Substitutions in a minibinder against a cyanobacterial FeS cluster biogenesis protein

The target is an FeS cluster biogenesis domain-containing protein from Cyanophyceae.

Target sequence: MVELTPAAIQELERLQAHGISRGQAAILRIQVQPSECGDWRYDLALVAEPKPTDLLTRSQGWTIAIAAEAAEVLRGLRVDYIEDLMGGAFRFHNPNASQTCGCGMAFRVSRS

Starting binder sequence: MKYIVVLTEDENPNGVYVEPEFADTLEEARRIAREAHRREGYYYRIIAVDEETGRAREVERFPPQ

Here is the predicted structure of the unmutated complex.
Amino acid sequence: MVELTPAAIQELERLQAHGISRGQAAILRIQVQPSECGDWRYDLALVAEPKPTDLLTRSQGWTIAIAAEAAEVLRGLRVDYIEDLMGGAFRFHNPNASQTCGCGMAFRVSRS
Amino acid sequence: MKYIVVLTEDENPNGVYVEPEFADTLEEARRIAREAHRREGYYYRIIAVDEETGRAREVERFPPQ
């Protein structure tokens, strides 16, 4: 299960309103990509439709599509949004991550 | 190969998502899915994921079609 904090939802709604309200892109799709600084990198997109094999869940009115290949490593992920003196960024609290890169977008999972 | 058992409360693909279960074999995935349906009445999909390529495909669902 993936959760969105109120701050993350507020930022997603802002993004949806500014350039995407052409009657589409109401789904947050989350996947992972291979990363040079860690095993995986988070990839967030607003999309109009999920892929057929995506796992669908909801958090506070938002539909979240999780790529099937990412489901295990993203299990229990909490997506937040933090603004500080350097600007705003999505932040990921992943119980499956053993390390997170300094940029916050890449992570490693426990070795087996 | 990894298998994901996706459970929902109805046939609607946008229905309430219950915590998924993971299995290493299709036999185990089917056991989990069919027990969840029998005990709780959940609908289910079983998705196979190739761990090397990341490719995913649905291999079974209930109700079928």

All structures and binding outcomes described here are computed predictions, not measurements.

The first mutant combines N14S, Y17W and R45T. In the binder, loop residue Asn14 grazes target Leu56, Tyr17 rests on target Leu55, Leu56 and Thr57, and Arg45 hydrogen-bonds to the target's Pro52 backbone. Set against the starting design, its predicted binding is far inferior, with no reliable placement. Threonine is probably too short for that bond, and tryptophan may crowd the surface. The start remains the running best until a mutant surpasses it.

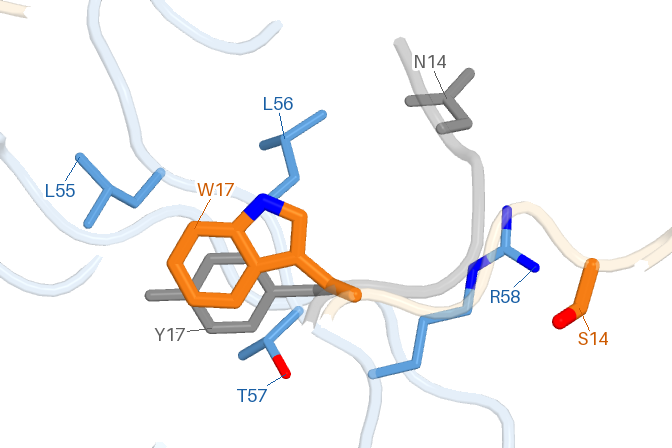
Y17W and N14S overlaid on the earlier pose near target Leu55 to Arg58, with old side chains gray, new ones orange and target residues blue. Throughout, dashed lines are the polar contacts of just the one model drawn; the text counts only contacts that most of the models share.

N14E and E58K alter binder residues that only skim target Leu56 and Thr53, respectively. Carrying both, the modelled complex appears much less stable and has no dependable arrangement. Both change charge, but such faint contacts do not explain the result.

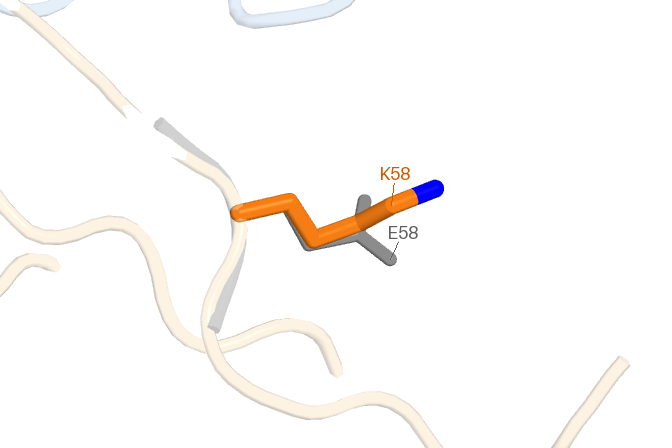
E58K overlaid on the earlier pose, with no target residue close enough to draw.

V6I and F22Y enlarge two strand residues: Val6 lies against target Leu55, and Phe22 against target Ala71, Glu72 and Arg75. The predicted verdict is a large loss, with docking left uncertain. The added hydroxyl may fit poorly where the phenyl ring sits, although V6I could contribute.

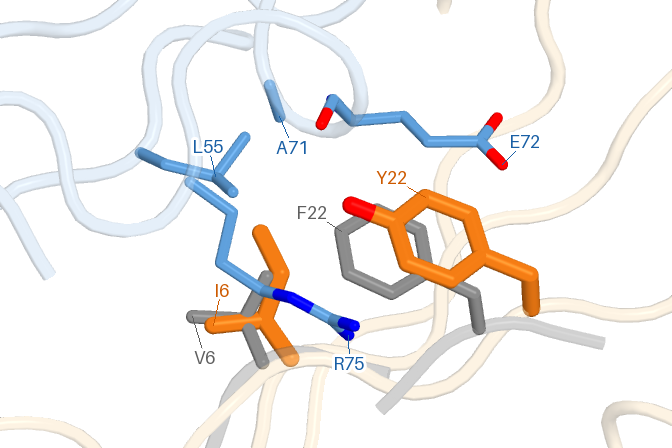
F22Y and V6I with target Leu55, Ala71, Glu72 and Arg75.

R45W replaces the hydrogen-bond donor to target Pro52, while V49F replaces a valine touching target helix residues Ala68 and Glu69. Against the running best, predicted binding is far weaker, and no credible pose emerges. Tryptophan lacks arginine's flexible reach, and phenylalanine may be too large beside the helix.

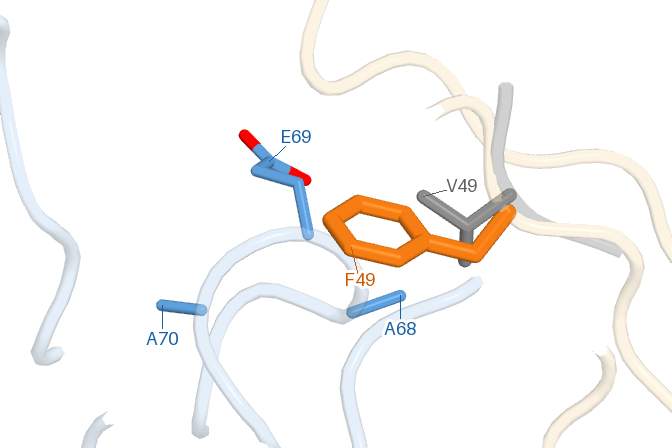
V49F overlaid on the earlier pose near target Ala68, Glu69 and Ala70.

E19K, F22M and R57E come next. Glu19 brushes target Met1 and Arg75, Phe22 covers target Ala71, Glu72 and Arg75, and Arg57 skims target Thr53. The computed complex appears much less stable, with its geometry unresolved. Losing the flat ring or placing lysine near target Arg75 could each be responsible.

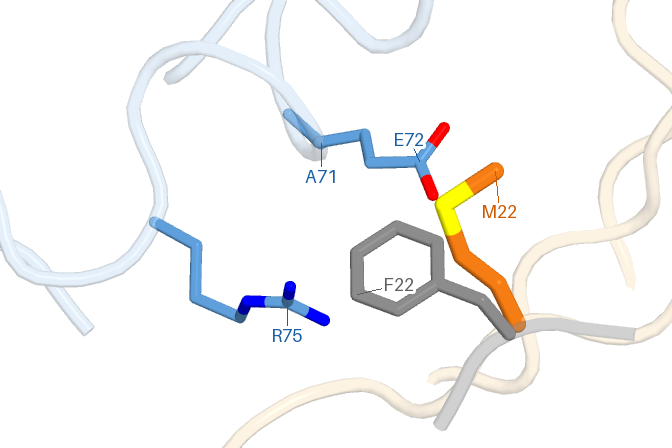
F22M overlaid on the earlier pose near target Ala71, Glu72 and Arg75.

V18E changes a strand residue with no steady target contact, and G54L a glycine just touching target Glu69. The predicted verdict is neutral. Glu18 grazes target Met1, and Leu54 settles against target Trp40 and Glu69. Leucine suits an aromatic neighbor, but the pair brings no evident net benefit and is not kept.

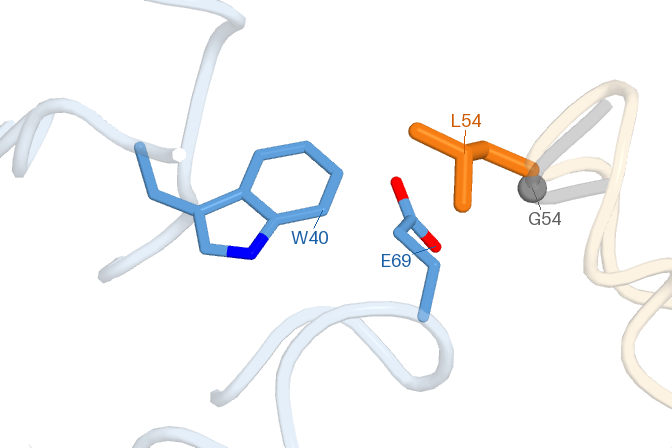
G54L with target Trp40 and Glu69.

F22Y, at the ring facing target Ala71, Glu72 and Arg75, is now paired with A56L, whose alanine sits on target Thr53. Predicted binding falls far below the running best, without a trustworthy pose. Tyr22 is again suspect, and leucine may overfill the space alanine occupies.

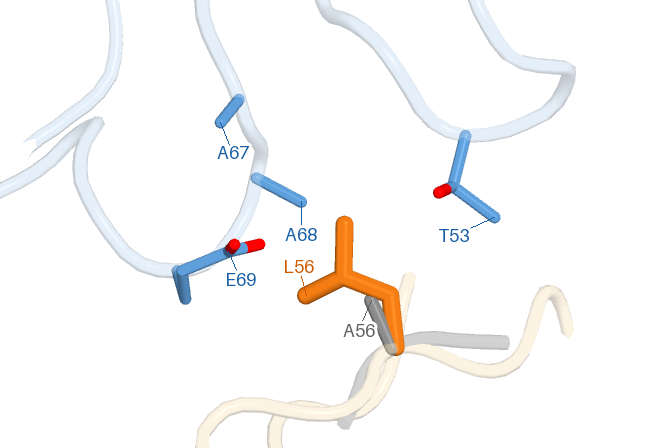
A56L overlaid on the earlier pose near target Thr53, Ala67, Ala68 and Glu69.

N14Y and R57S replace residues lightly touching target Leu56 and Thr53, respectively. The modelled complex appears about as stable as the running best. Tyr14 lies against target Leu56 and Thr63, Ser57 still skims target Thr53, and binder Glu19 gains a hydrogen bond to the target's Met1 backbone. Binder Tyr17, however, leaves target Leu55, so the changes may cancel. Neither substitution is kept.

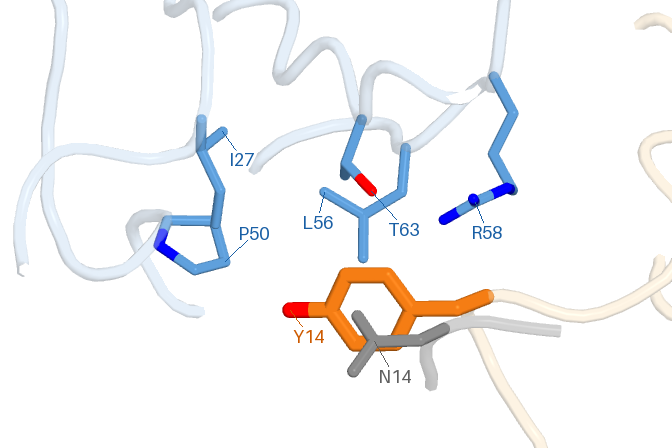
N14Y with target Ile27, Pro50, Leu56, Arg58 and Thr63.

N14Q lengthens the amide near target Leu56, and E19D shortens the acid near target Met1 and Arg75. The predicted verdict is a large loss, with no settled binding mode. The marginal original contacts offer little explanation for so large an effect.

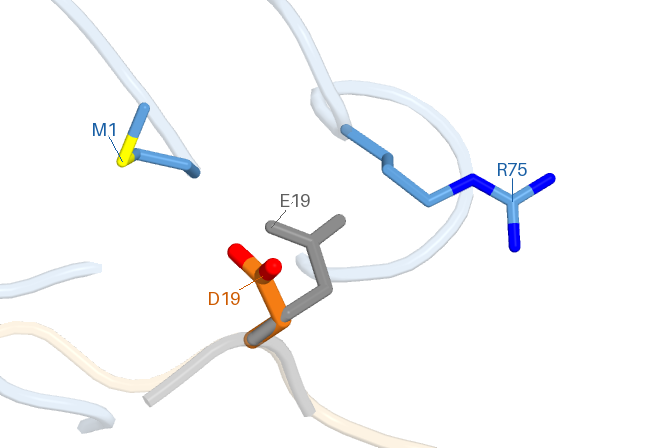
E19D overlaid on the earlier pose near target Met1 and Arg75.

I4F, V49I and R57F introduce larger or more hydrophobic side chains. Ile4 meets target Leu55 and Ala68, Val49 meets target Ala68 and Glu69, and Arg57 grazes target Thr53. Compared with the running best, predicted binding is far poorer and the placement unreliable. Positions 4 and 49 both face target Ala68, so crowding there is plausible.

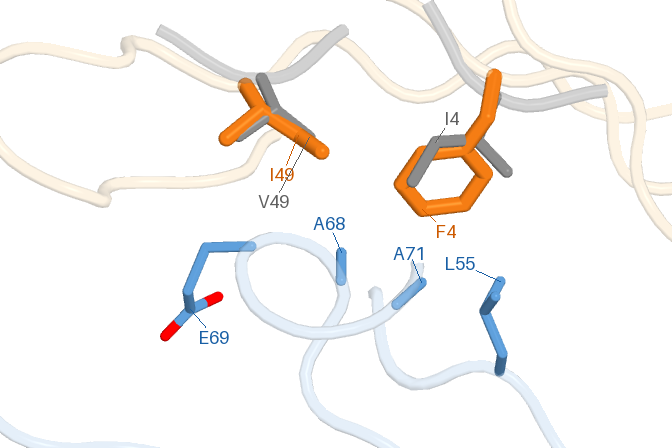
I4F and V49I with target Leu55, Ala68, Glu69 and Ala71.

P13A, E19A and A56E change a loop proline without lasting target contact, the acid near target Met1 and Arg75, and the alanine on target Thr53. The computed complex appears far less stable and adopts no convincing pose. Glutamate at 56 may be too large, or repelled by target Glu69, though its effect is not isolated.

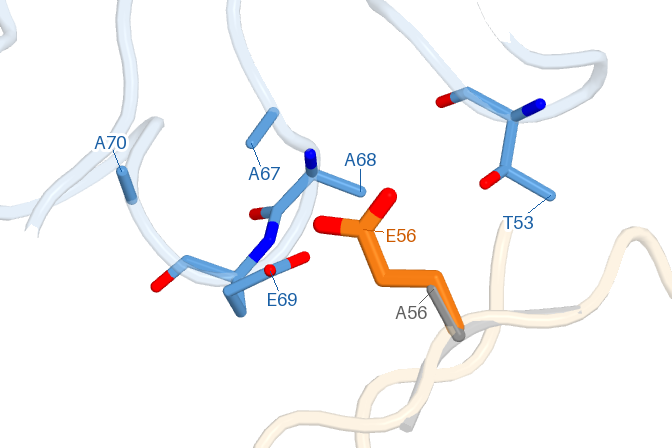
A56E overlaid on the earlier pose near target Thr53 and Ala67 to Ala70.

K2R replaces a lysine that scarcely reaches target Glu72, and P20I a strand proline resting on target Leu55. The predicted verdict is a gain, and this mutant becomes the running best. Arg2 forms a salt bridge with target Glu72. Ile20 keeps the Leu55 contact and adds a hydrogen bond from its backbone to target Arg75. Arginine's reach and the removal of proline's backbone constraint may both help.

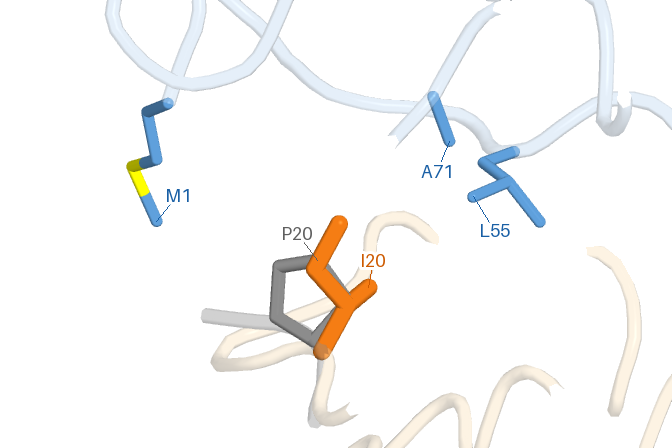
P20I with target Met1, Leu55 and Ala71.

N14Y and V16Q alter the binder loop, where Asn14 skims target Leu56 and Val16 lies across target Leu56, Thr57 and Arg58. Against the new running best, predicted binding is inferior. Tyr14 only brushes target Pro52 and Leu56, Gln16 keeps Thr57 and Arg58 but loses Leu56, and binder Ile4 leaves target Leu55. Reduced hydrophobic contact is a possible cause.

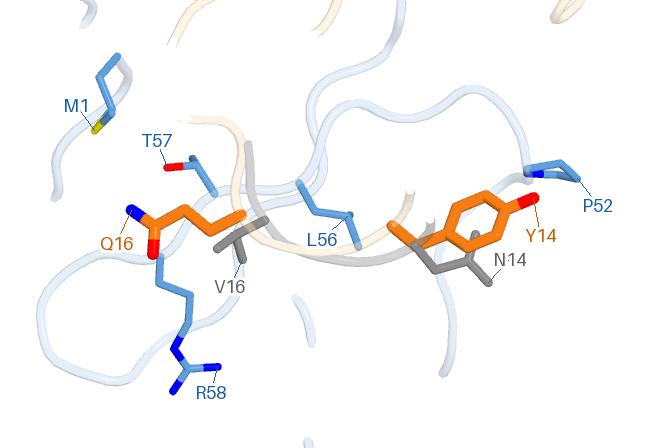
V16Q and N14Y with target Met1, Pro52, Leu56, Thr57 and Arg58.

V6H changes a valine now only grazing target Leu55, and V49I enlarges the one on target Ala68 and Glu69. The modelled complex appears much less stable. His6 presses against target Leu55, while Ile49 retains Ala68 but loses Glu69. Every enlargement of position 49 has accompanied a large loss, suggesting limited room, though none is tested alone.

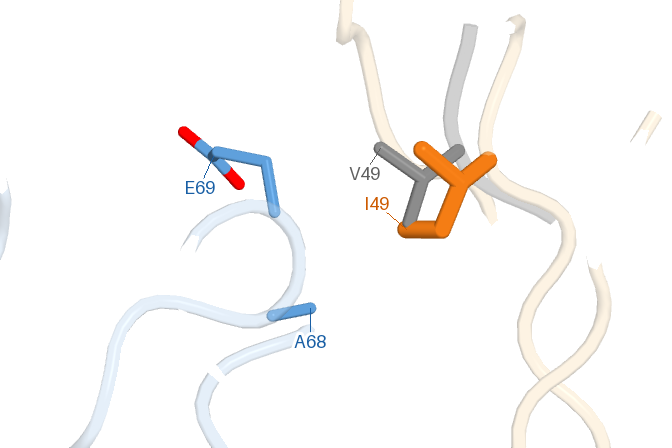
V49I with target Ala68 and Glu69.

V6I and R57K are conservative substitutions at light contacts with target Leu55 and Thr53, respectively. The predicted verdict is a loss. Ile6 makes fuller contact with Leu55, and Lys57 still skims Thr53. These contacts do not account for the decline.

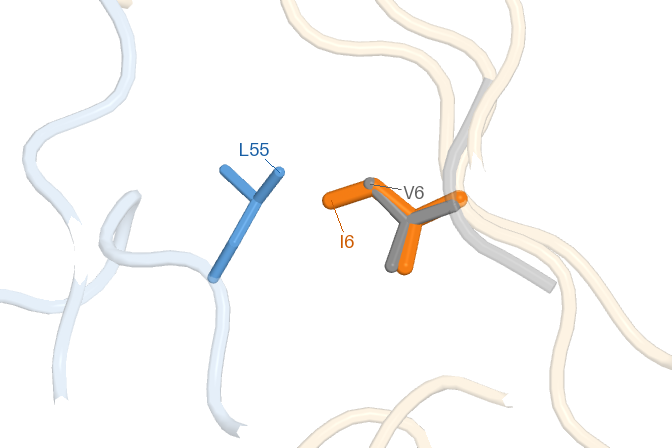
V6I with target Leu55.

I4V trims the side chain on target Leu55 and Ala68, and N14D places an acid at the faint contact with target Leu56. Predicted binding is superior to the running best, and both substitutions are carried forward. Val4 and Asp14 touch those residues only lightly, but binder Ile47 gains contact with target Ala68. The smaller valine may let the sheet settle against the helix, although Asp14 could contribute.

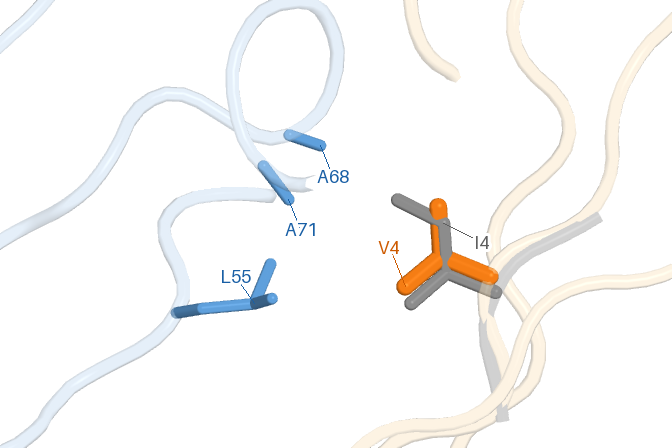
I4V with target Leu55, Ala68 and Ala71.

I20N, R45E and R57V are tested together. Ile20 contacts target Leu55 and Arg75, Arg45 now hydrogen-bonds to the target backbone at Pro52 and Asp54, and Arg57 brushes target Thr53. The computed complex appears far less stable, with no reliable orientation. Glutamate cannot donate those bonds, and asparagine is a poor partner for leucine.

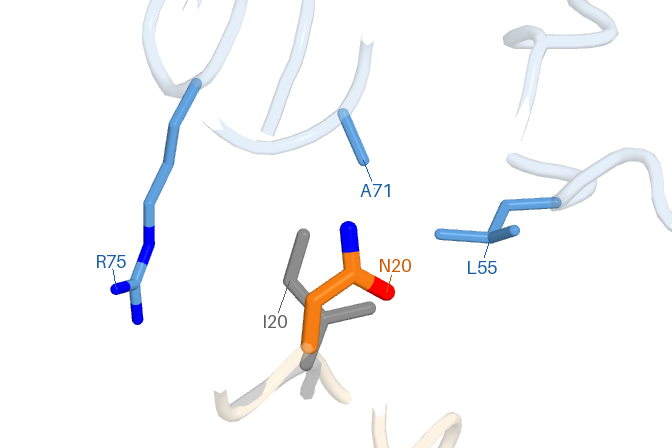
I20N overlaid on the earlier pose near target Leu55, Ala71 and Arg75.

D14N reverts the residue skimming target Leu56, I20T changes the isoleucine on target Leu55, and I47R the one on target Thr53 and Ala68. The predicted verdict is a large loss, with docking undetermined. Polar and charged groups probably suit these two hydrophobic positions poorly.

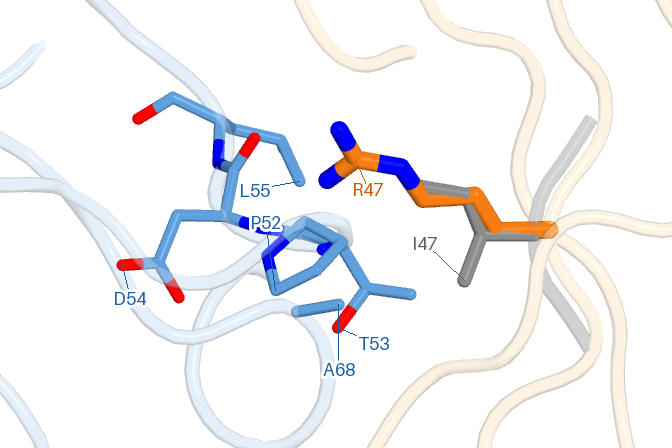
I47R overlaid on the earlier pose near target Pro52 to Leu55 and Ala68.

V6P, E51L and G54L replace the valine resting on target Leu55, a loop glutamate with no steady contact, and the glycine grazing target Glu69. Set against the running best, predicted binding is superior, and all three are kept. Pro6 maintains the Leu55 contact, Leu51 meets target Glu69, and Leu54 covers target Pro34, Trp40 and Glu69, while binder Val16 loses target Leu56. The leucines plausibly extend the hydrophobic interface, but G54L was neutral alongside V18E, so it cannot take sole credit.

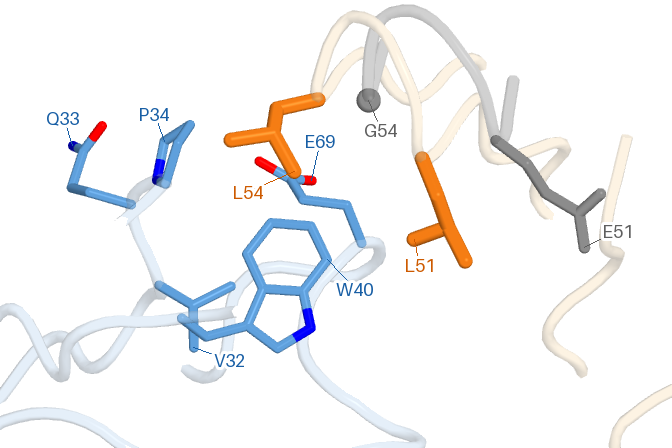
G54L and E51L with target Val32, Gln33, Pro34, Trp40 and Glu69.

This mutant is the overall best, carrying K2R, I4V, V6P, N14D, P20I, E51L and G54L. Its interface is modelled with confidence, and its predicted binding is far better than that of the start.

Final binder sequence: MRYVVPLTEDENPDGVYVEIEFADTLEEARRIAREAHRREGYYYRIIAVDLETLRAREVERFPPQ

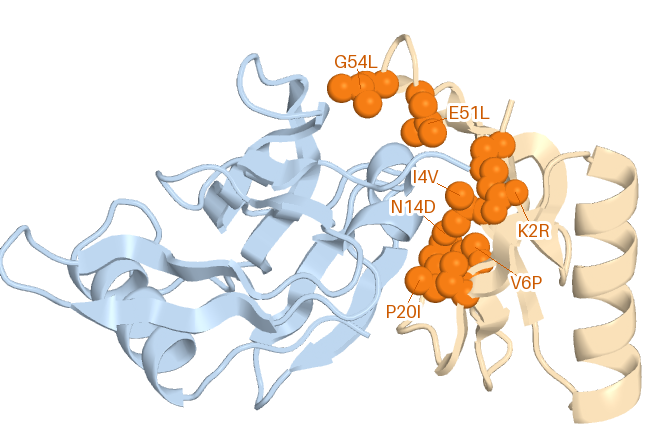
The final complex, with the target pale blue, the binder pale orange and side chains that differ from the start as orange spheres.

The predictions favor hydrophobic cover of target Leu55 by binder Pro6, Tyr17 and Ile20. Tyr17 also touches target Thr57 and Ile66 and forms a backbone-to-backbone hydrogen bond with target Leu56, while Val16 rests on target Thr57 and Arg58. Along the target helix, they favor Phe22 over Ala71 and Glu72, compact aliphatic residues at binder positions 4, 47 and 49 near Ala68, and leucines at 51 and 54 toward Glu69, the latter reaching Pro34 and Trp40. Binder Ala56 provides a small contact with target Thr53. The favored polar anchors are binder Arg2 to target Glu72, Arg45 to the target's Pro52 and Asp54 backbone, and the Ile20 backbone to target Arg75.

The predictions disfavor added bulk at binder positions 4, 49 and 56, polar side chains at 20 and 47, and replacement of Phe22 or Arg45. Because every mutant combines substitutions, each of these preferences remains an inference.